# Editing a minibinder against a DUF4440 domain-containing protein

The target was a DUF4440 domain-containing protein, or possibly one domain of it.

Target sequence: MRMLIAFVILATTSLPLTAQSDPVREVMAVRAGIGPAMRAKDPAALEKIWSPQMKVNSPGNTIMDRTTVLKLLGQGNIKYSAFKDIIESSSVFGGVVILMGHEELTEAVGPDAGKPKIRRYTDVWQRNQERAWMLIARQATYIAAP

Starting binder sequence: MKLKKKFKSPEDVFIQIAKYLKEEYAKDSFIKSELKRVKANLKQGNKEATIKILEFILKVIGGWNNIPKEEYELLLELYEKLQ

All structures and binding effects described here were predicted by computation, and none was measured in an experiment.

## Step 1: p.Arg37Leu

The first edit, p.Arg37Leu, fell in helix 2 of the starting design, which served as the reference. Binder Arg37 had rested against target Arg25, bringing like charges together.

Computed binding stayed about level, and the reference was unchanged. The binder shifted, and Leu37 only grazed target Leu17 and Ala19. Binder Asn65 and Asn66 gained hydrogen bonds to the target backbone, while binder Tyr25 lost target Ile86. Any relief from charge repulsion may have been offset by lost packing.

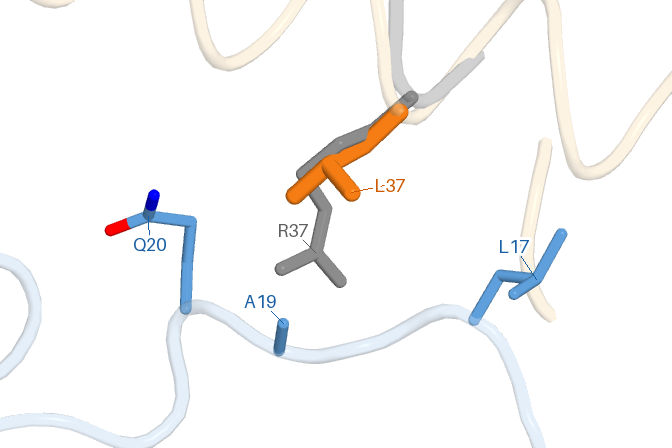
The p.Arg37Leu edit near target Leu17, Ala19 and Gln20, with the old binder laid onto the new pose, the old side chain gray, the new one orange and target residues blue. Throughout, dashed lines are the polar contacts of just the one model drawn; only those that persist from model to model count as bonds in the text.

## Step 2: p.Ile15Glu and p.Ile67Leu

This step combined p.Ile15Glu in helix 1 with p.Ile67Leu in a loop. Neither isoleucine had made lasting contact with the target.

The predicted effect was neutral, so neither edit was kept. The new residues also stayed clear of the target. Binder Gly63 lost its hydrogen bond to target Arg39, and binder Trp64 lost target Ile34 and Gly35, suggesting that these loop contacts contributed little.

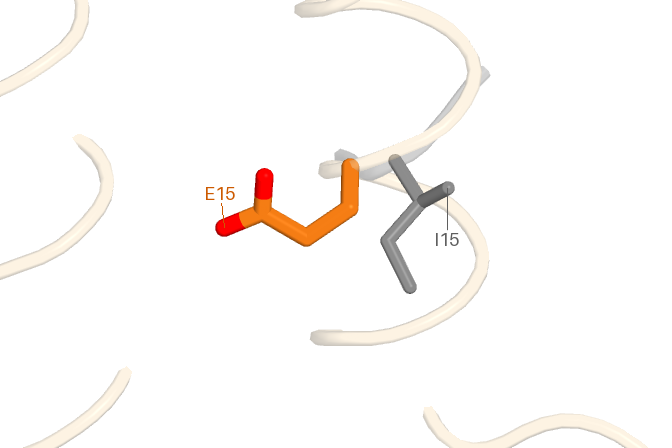
The p.Ile15Glu edit, with no target residue close enough to be drawn.

## Step 3: p.Lys27Tyr

The loop residue changed by p.Lys27Tyr had brushed target Ile86, Ile87, Glu88 and His102.

The variant matched the reference in silico and did not replace it. Tyr27 only skimmed target Ile86, Ile87 and Glu88, so its ring apparently found little to grip. Elsewhere, binder Trp64 traded target Gly35 for Arg31 and Asp85, and binder Phe56 lost target Met28.

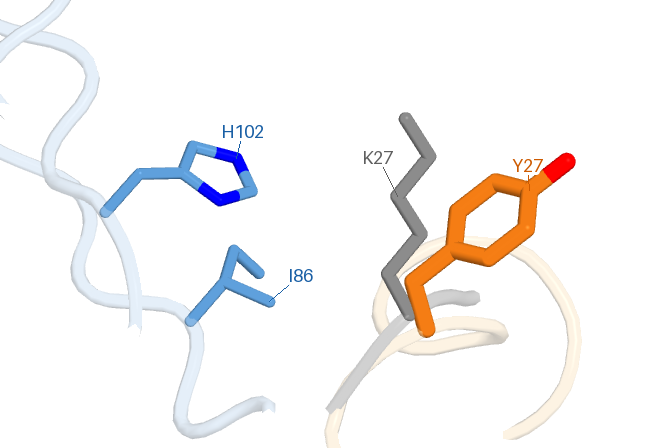
The p.Lys27Tyr edit beside target Ile86 and His102.

## Step 4: p.Asp28Phe

Next in the same loop came p.Asp28Phe. Binder Asp28 had lain against Ile86 and Ile87 of a target strand and hydrogen-bonded to the backbone of Ile87.

Computed binding went down sharply, and the edit was discarded. The variant could not be placed reliably on the target. A phenyl ring is bulky and lacks aspartate's hydrogen-bonding oxygens, so it probably disrupted a close, polar fit against the strand.

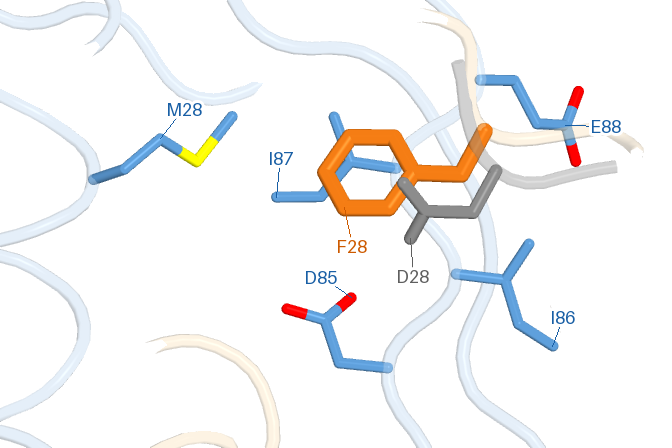
The p.Asp28Phe edit with target Met28 and Asp85 to Glu88.

## Step 5: p.Glu34Lys and p.Lys59Met

Here p.Glu34Lys in helix 2 accompanied p.Lys59Met in helix 3. Binder Glu34 had leaned on target Arg25 and formed a salt bridge with it, whereas Lys59 had only just reached target Ala32.

The pair was expected to reduce affinity greatly and was dropped. No dependable arrangement of the complex emerged. Reversing the charge opposite the arginine was a plausible cause, although this step could not separate the edits.

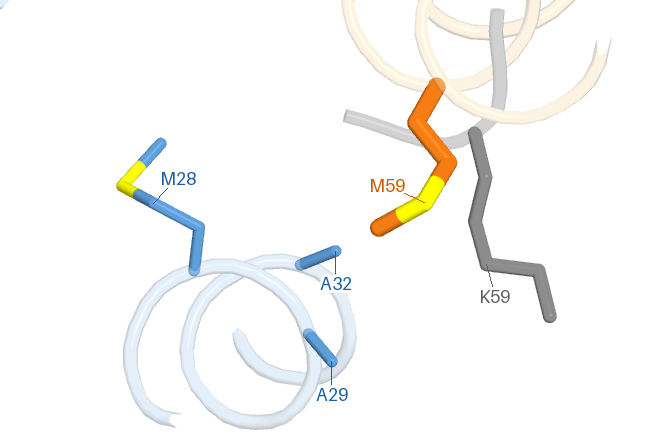
The p.Lys59Met edit near target Met28, Ala29 and Ala32, with the variant laid onto the earlier design's pose.

## Step 6: p.Ser29Ile

The edit p.Ser29Ile lay at the start of helix 2. Binder Ser29 had shared a backbone-to-backbone hydrogen bond with target Ile87 and made further hydrogen bonds to the backbone of Ile87 and Glu88.

Computed binding went up, and this variant became the reference. Ile29 kept the bond between backbones and settled against target Ile87, Glu88 and Ser89. Covering the strand with a compact, branched hydrophobic group seemed to be worth more than the serine's extra hydrogen bonds.

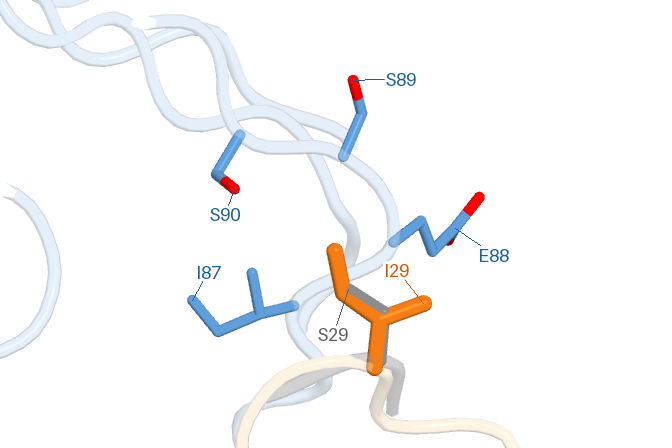
The p.Ser29Ile edit beside target Ile87, Glu88, Ser89 and Ser90.

## Step 7: p.Asp28Gln and p.Phe30Leu

The edits p.Asp28Gln and p.Phe30Leu flanked Ile29. Binder Asp28 had held the target strand at Ile86 and Ile87, while Phe30, in helix 2, had covered Val24, Arg25 and Met28 on a target helix.

The predicted effect was strongly negative, and the reference stood. The binder adopted a different pose, with Gln28 making no persistent contact and Leu30 reaching only target Met28. Like phenylalanine in step 4, glutamine may have been too large for position 28, but the leucine could have contributed as well.

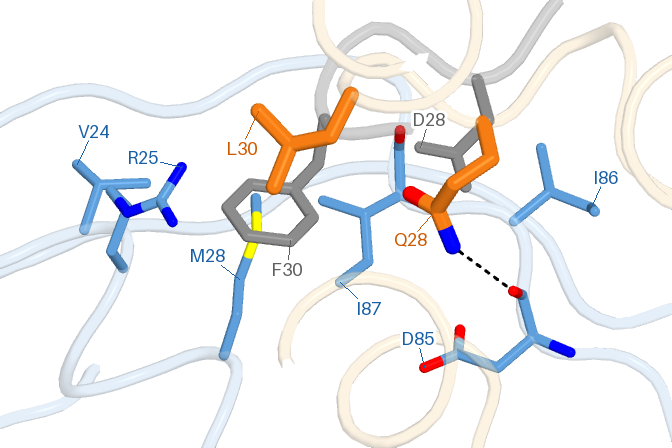
The p.Phe30Leu and p.Asp28Gln edits with target Val24, Arg25, Met28 and Asp85 to Ile87.

## Step 8: p.Phe30Gln and p.Ile53Thr

This step paired p.Phe30Gln with p.Ile53Thr in helix 3. The ring of Phe30 had contacted target Val24, Arg25 and Met28, and Ile53 had had no regular partner on the target.

The variant underperformed the reference in silico and was set aside. Gln30 retained only target Met28, and Thr53 lightly met target Arg25. Binder Lys27 and Ile29 gained target Glu88 and Ser90, respectively, but binder Asp28 lost its packing against target Ile87. A polar amide probably suited this largely hydrophobic patch poorly, though the threonine might also have disturbed the binder's fold.

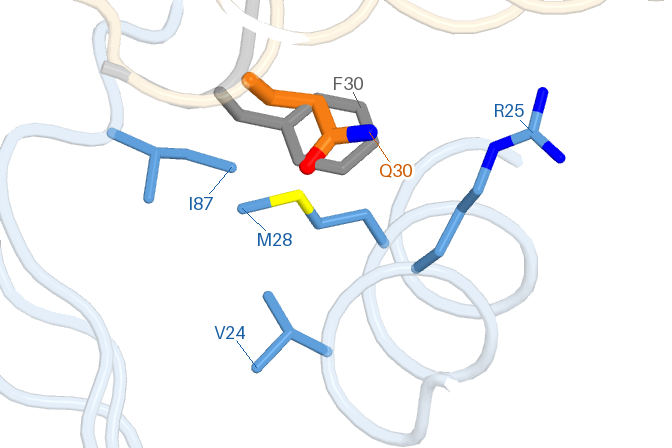
The p.Phe30Gln edit among target Val24, Arg25, Met28 and Ile87.

## Step 9: p.Tyr25Phe and p.Phe56Trp

Aromatic residues were exchanged in p.Tyr25Phe and p.Phe56Trp. Binder Tyr25, in a loop, had rested on target Lys84 and Ile86, and Phe56, in helix 3, on target Arg25, Met28 and Ala29.

Together they were expected to reduce affinity, and neither was retained. Phe25 lost target Ile86, while Trp56, Phe30 and Glu34 all lost their packing against target Arg25. New contacts from binder Trp64 did not compensate. The larger indole may have displaced the arginine, but removal of the tyrosine hydroxyl could also have mattered.

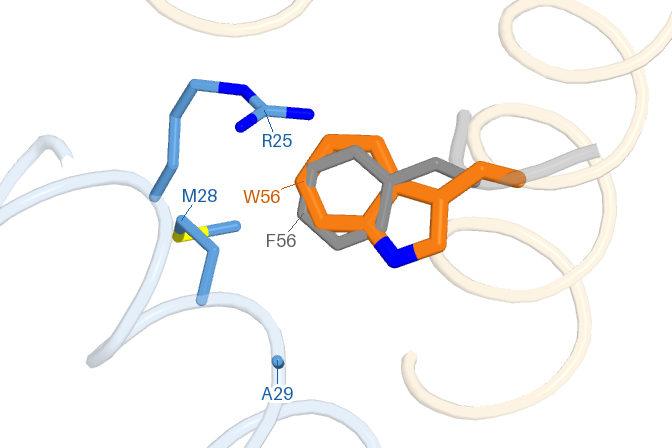
The p.Phe56Trp edit facing target Arg25, Met28 and Ala29.

## Step 10: p.Phe30His and p.Asn65Ser

The edit p.Phe30His replaced the ring lying on target Val24, Arg25 and Met28. It came with p.Asn65Ser, at a loop residue that had grazed target Phe83.

Computed binding went down, leaving the reference in place. In a shifted pose, His30 met target Val24, Met28 and Ile87 and hydrogen-bonded to Ser90, while Ser65 made no lasting contact. Binder Ile29 and Glu34 lost packing against target Ile87 and Arg25, respectively. The polar ring may have gained its hydrogen bond at its neighbours' expense, although its effect was not isolated.

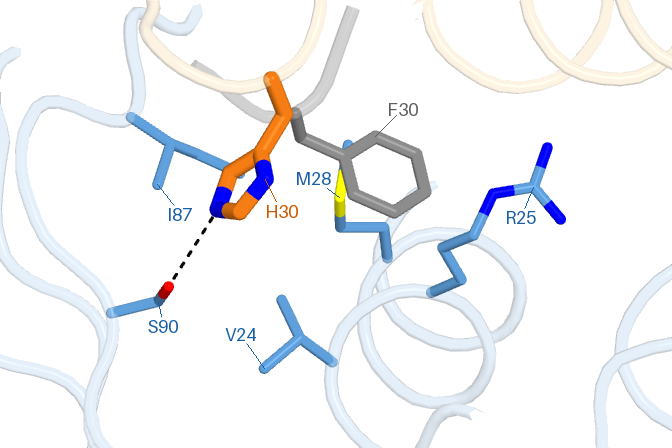
The p.Phe30His edit with target Val24, Arg25, Met28, Ile87 and Ser90.

## Step 11: p.Phe30Ile and p.Gln44Lys

Both p.Phe30Ile and p.Gln44Lys lay in helix 2. Binder Phe30 had faced target Val24, Arg25 and Met28, and Gln44 had stayed away from the interface.

This variant outperformed the reference in silico and took its place, carrying both edits forward alongside Ile29. Ile30 gave up target Val24 and Arg25 and spanned Met28 on the helix and Ile87 on the strand. Lys44 made no stable contact. A branched, nonpolar side chain fitting between those hydrophobic residues was the likelier explanation, but neither edit was tested alone.

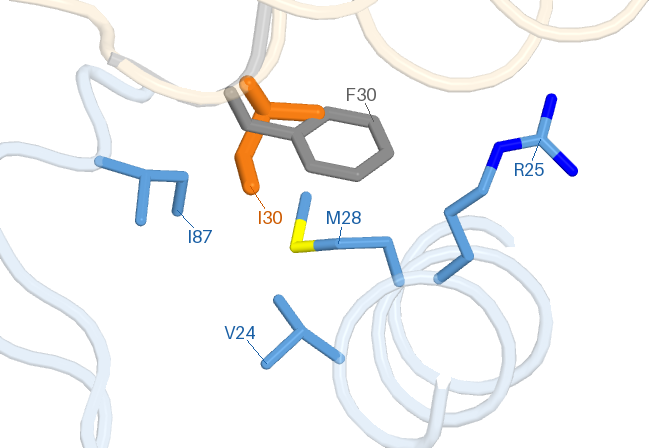
The p.Phe30Ile edit with target Val24, Arg25, Met28 and Ile87.

## Step 12: p.Glu34Pro

With p.Glu34Pro, proline replaced the helix 2 glutamate that had packed and formed a salt bridge with target Arg25.

Computed binding went down steeply, and the edit was rejected. The prediction settled on no trustworthy pose. Proline removed the negative charge and, lacking a backbone amide hydrogen, probably also distorted the helix.

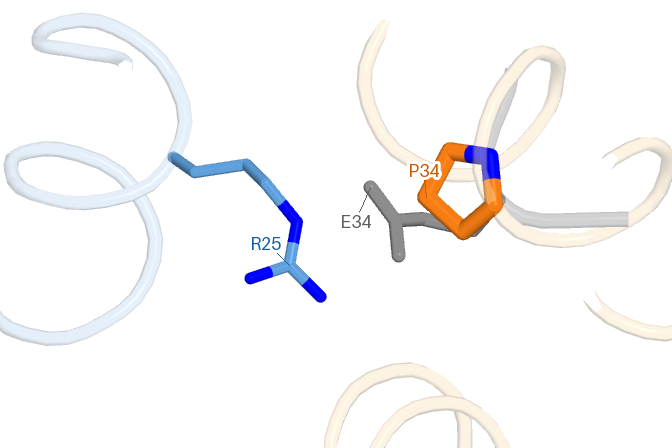
The p.Glu34Pro edit near target Arg25, with the variant laid onto the earlier design's pose.

## Step 13: p.Glu34Gln

The edit p.Glu34Gln put a neutral side chain of similar size in place of the same salt-bridge partner of target Arg25.

The predicted effect was negative, so Glu34 stayed. Gln34 made only glancing contact with the arginine, and binder Trp64 gained target Gly35 and Met38 without making up the difference. Because the shape was nearly preserved, the loss pointed to the charge itself.

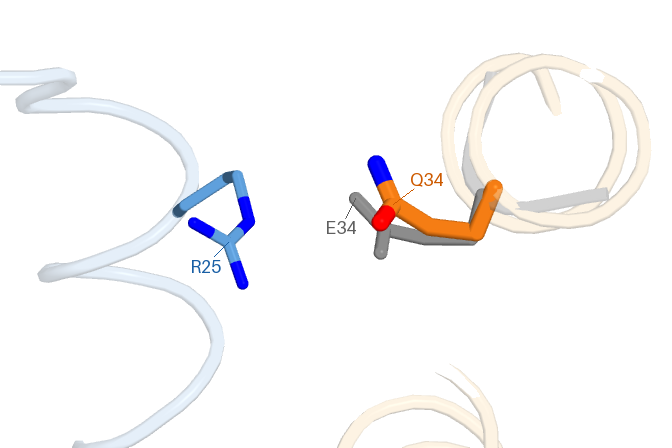
The p.Glu34Gln edit opposite target Arg25.

## Step 14: p.Glu34Lys

Here p.Glu34Lys was made alone, again replacing the glutamate paired with target Arg25.

The variant underperformed the reference by a wide margin in silico and was not kept. Lys34 placed a positive charge close to the arginine, presumably turning attraction into repulsion. This suggested that the same edit could have accounted for the outcome of step 5.

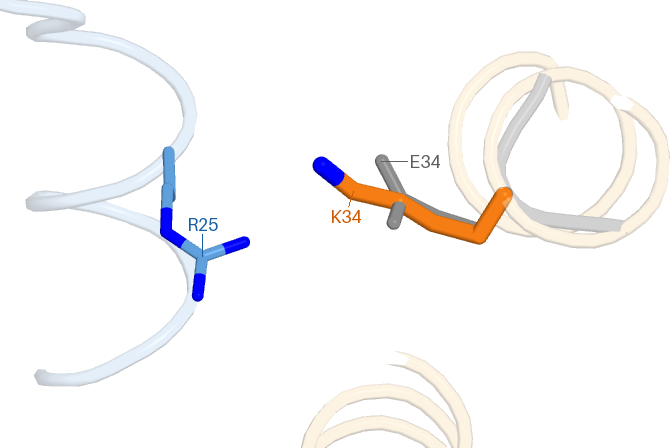
The p.Glu34Lys edit near target Arg25, with the old binder laid onto the new pose.

## Step 15: p.Tyr25Asn and p.Phe56Tyr

This step combined p.Tyr25Asn and p.Phe56Tyr. Binder Tyr25 had lain along target Lys84 and Ile86, and Phe56 against target Arg25, Met28 and Ala29.

A large drop in computed binding left the reference unchanged. The pose moved, Asn25 scarcely reached target Lys84, and binder Glu24 lost its salt bridge to that lysine. Tyr56 contacted target Arg25 and hydrogen-bonded to its backbone, but left Met28 and Ala29. Lost hydrophobic contact at either position was a plausible cause.

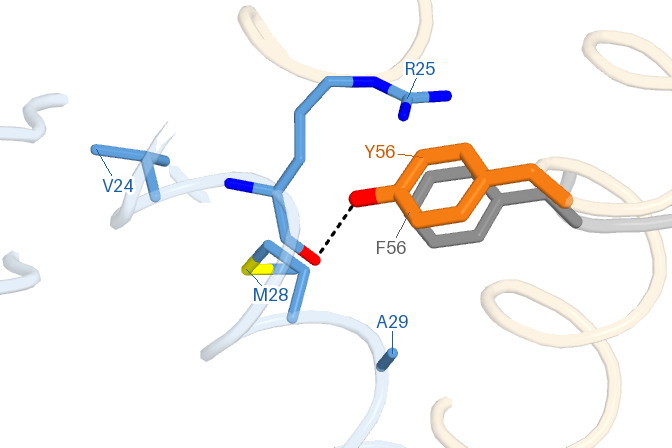
The p.Phe56Tyr edit with target Val24, Arg25, Met28 and Ala29.

## Step 16: p.Ile30Pro

The edit p.Ile30Pro changed the helix 2 residue that had bridged target Met28 and Ile87.

It was expected to reduce affinity severely and was discarded. The binder's position on the target became uncertain. Although nonpolar, proline may have been too short to span the gap, or may have strained the backbone beside Ile29.

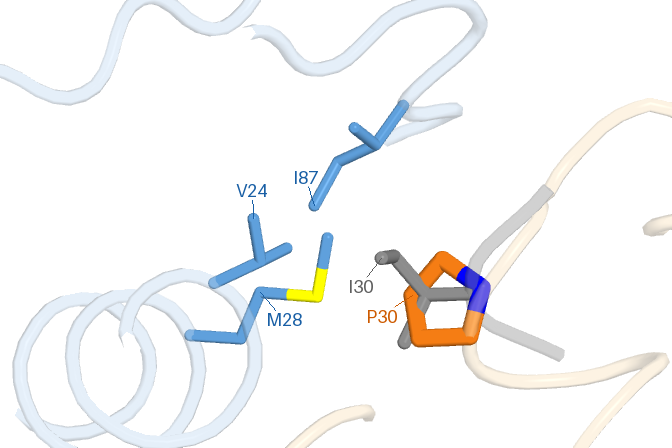
The p.Ile30Pro edit among target Val24, Met28 and Ile87.

## Step 17: p.Ile29Phe

In the reference, the isoleucine changed by p.Ile29Phe had covered target Ile87 through Ser90 and shared a backbone hydrogen bond with Ile87.

The predicted effect was strongly negative, and Ile29 remained. Phe29 preserved the backbone bond but none of the packing. Hydrophobicity alone was apparently insufficient, since the large, flat ring did not lie against the strand as isoleucine had.

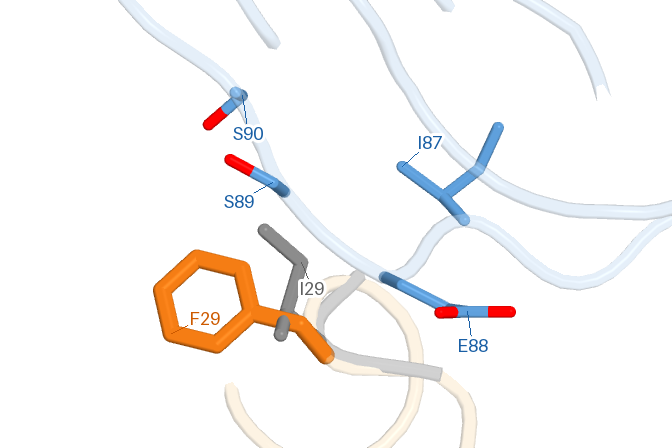
The p.Ile29Phe edit beside target Ile87, Glu88, Ser89 and Ser90.

## The resulting design

The best design came from step 11 and carried p.Ser29Ile, p.Phe30Ile and p.Gln44Lys. It far outperformed the starting design in silico, and its interface was predicted with confidence.

Final binder sequence: MKLKKKFKSPEDVFIQIAKYLKEEYAKDIIIKSELKRVKANLKKGNKEATIKILEFILKVIGGWNNIPKEEYELLLELYEKLQ

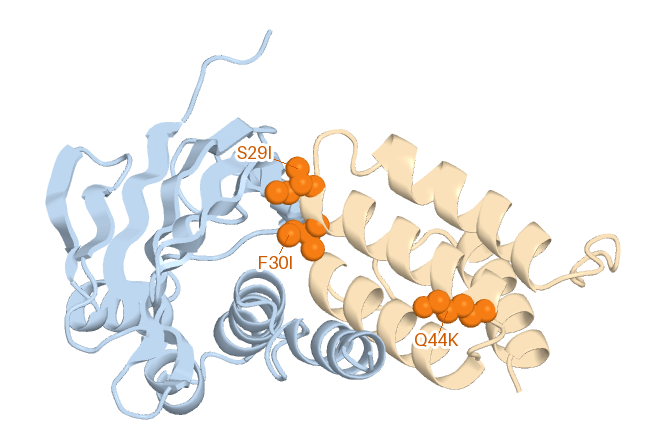
The whole final complex, with the target pale blue, the binder pale orange and the side chains that differ from the start as orange spheres.

## What the predictions favored

Along the target strand, the predictions favored a short, polar aspartate at binder position 28 and a branched, hydrophobic isoleucine at 29, both hydrogen-bonded to the backbone of target Ile87. Binder Glu24 and Tyr25 held target Lys84, and the tyrosine also covered Ile86. Between strand and helix, isoleucine at binder position 30 was the preferred partner for target Met28 and Ile87, although it arrived with another edit.

On the target helix, Arg25 called for a negative charge at binder position 34, while Met28 and Ala29 appeared to suit a nonpolar surface, supplied by binder Phe56 with Val60 also on Met28. The edits tried at binder positions 15, 27, 37 and 67 made little computed difference.

The predictions argued against phenylalanine at binder positions 28 or 29, proline at 30 or 34, and a neutral or positive residue at 34. Less certainly, because the edits came in pairs, they disfavored glutamine at 28, polar residues at 30, and replacing Tyr25 or Phe56.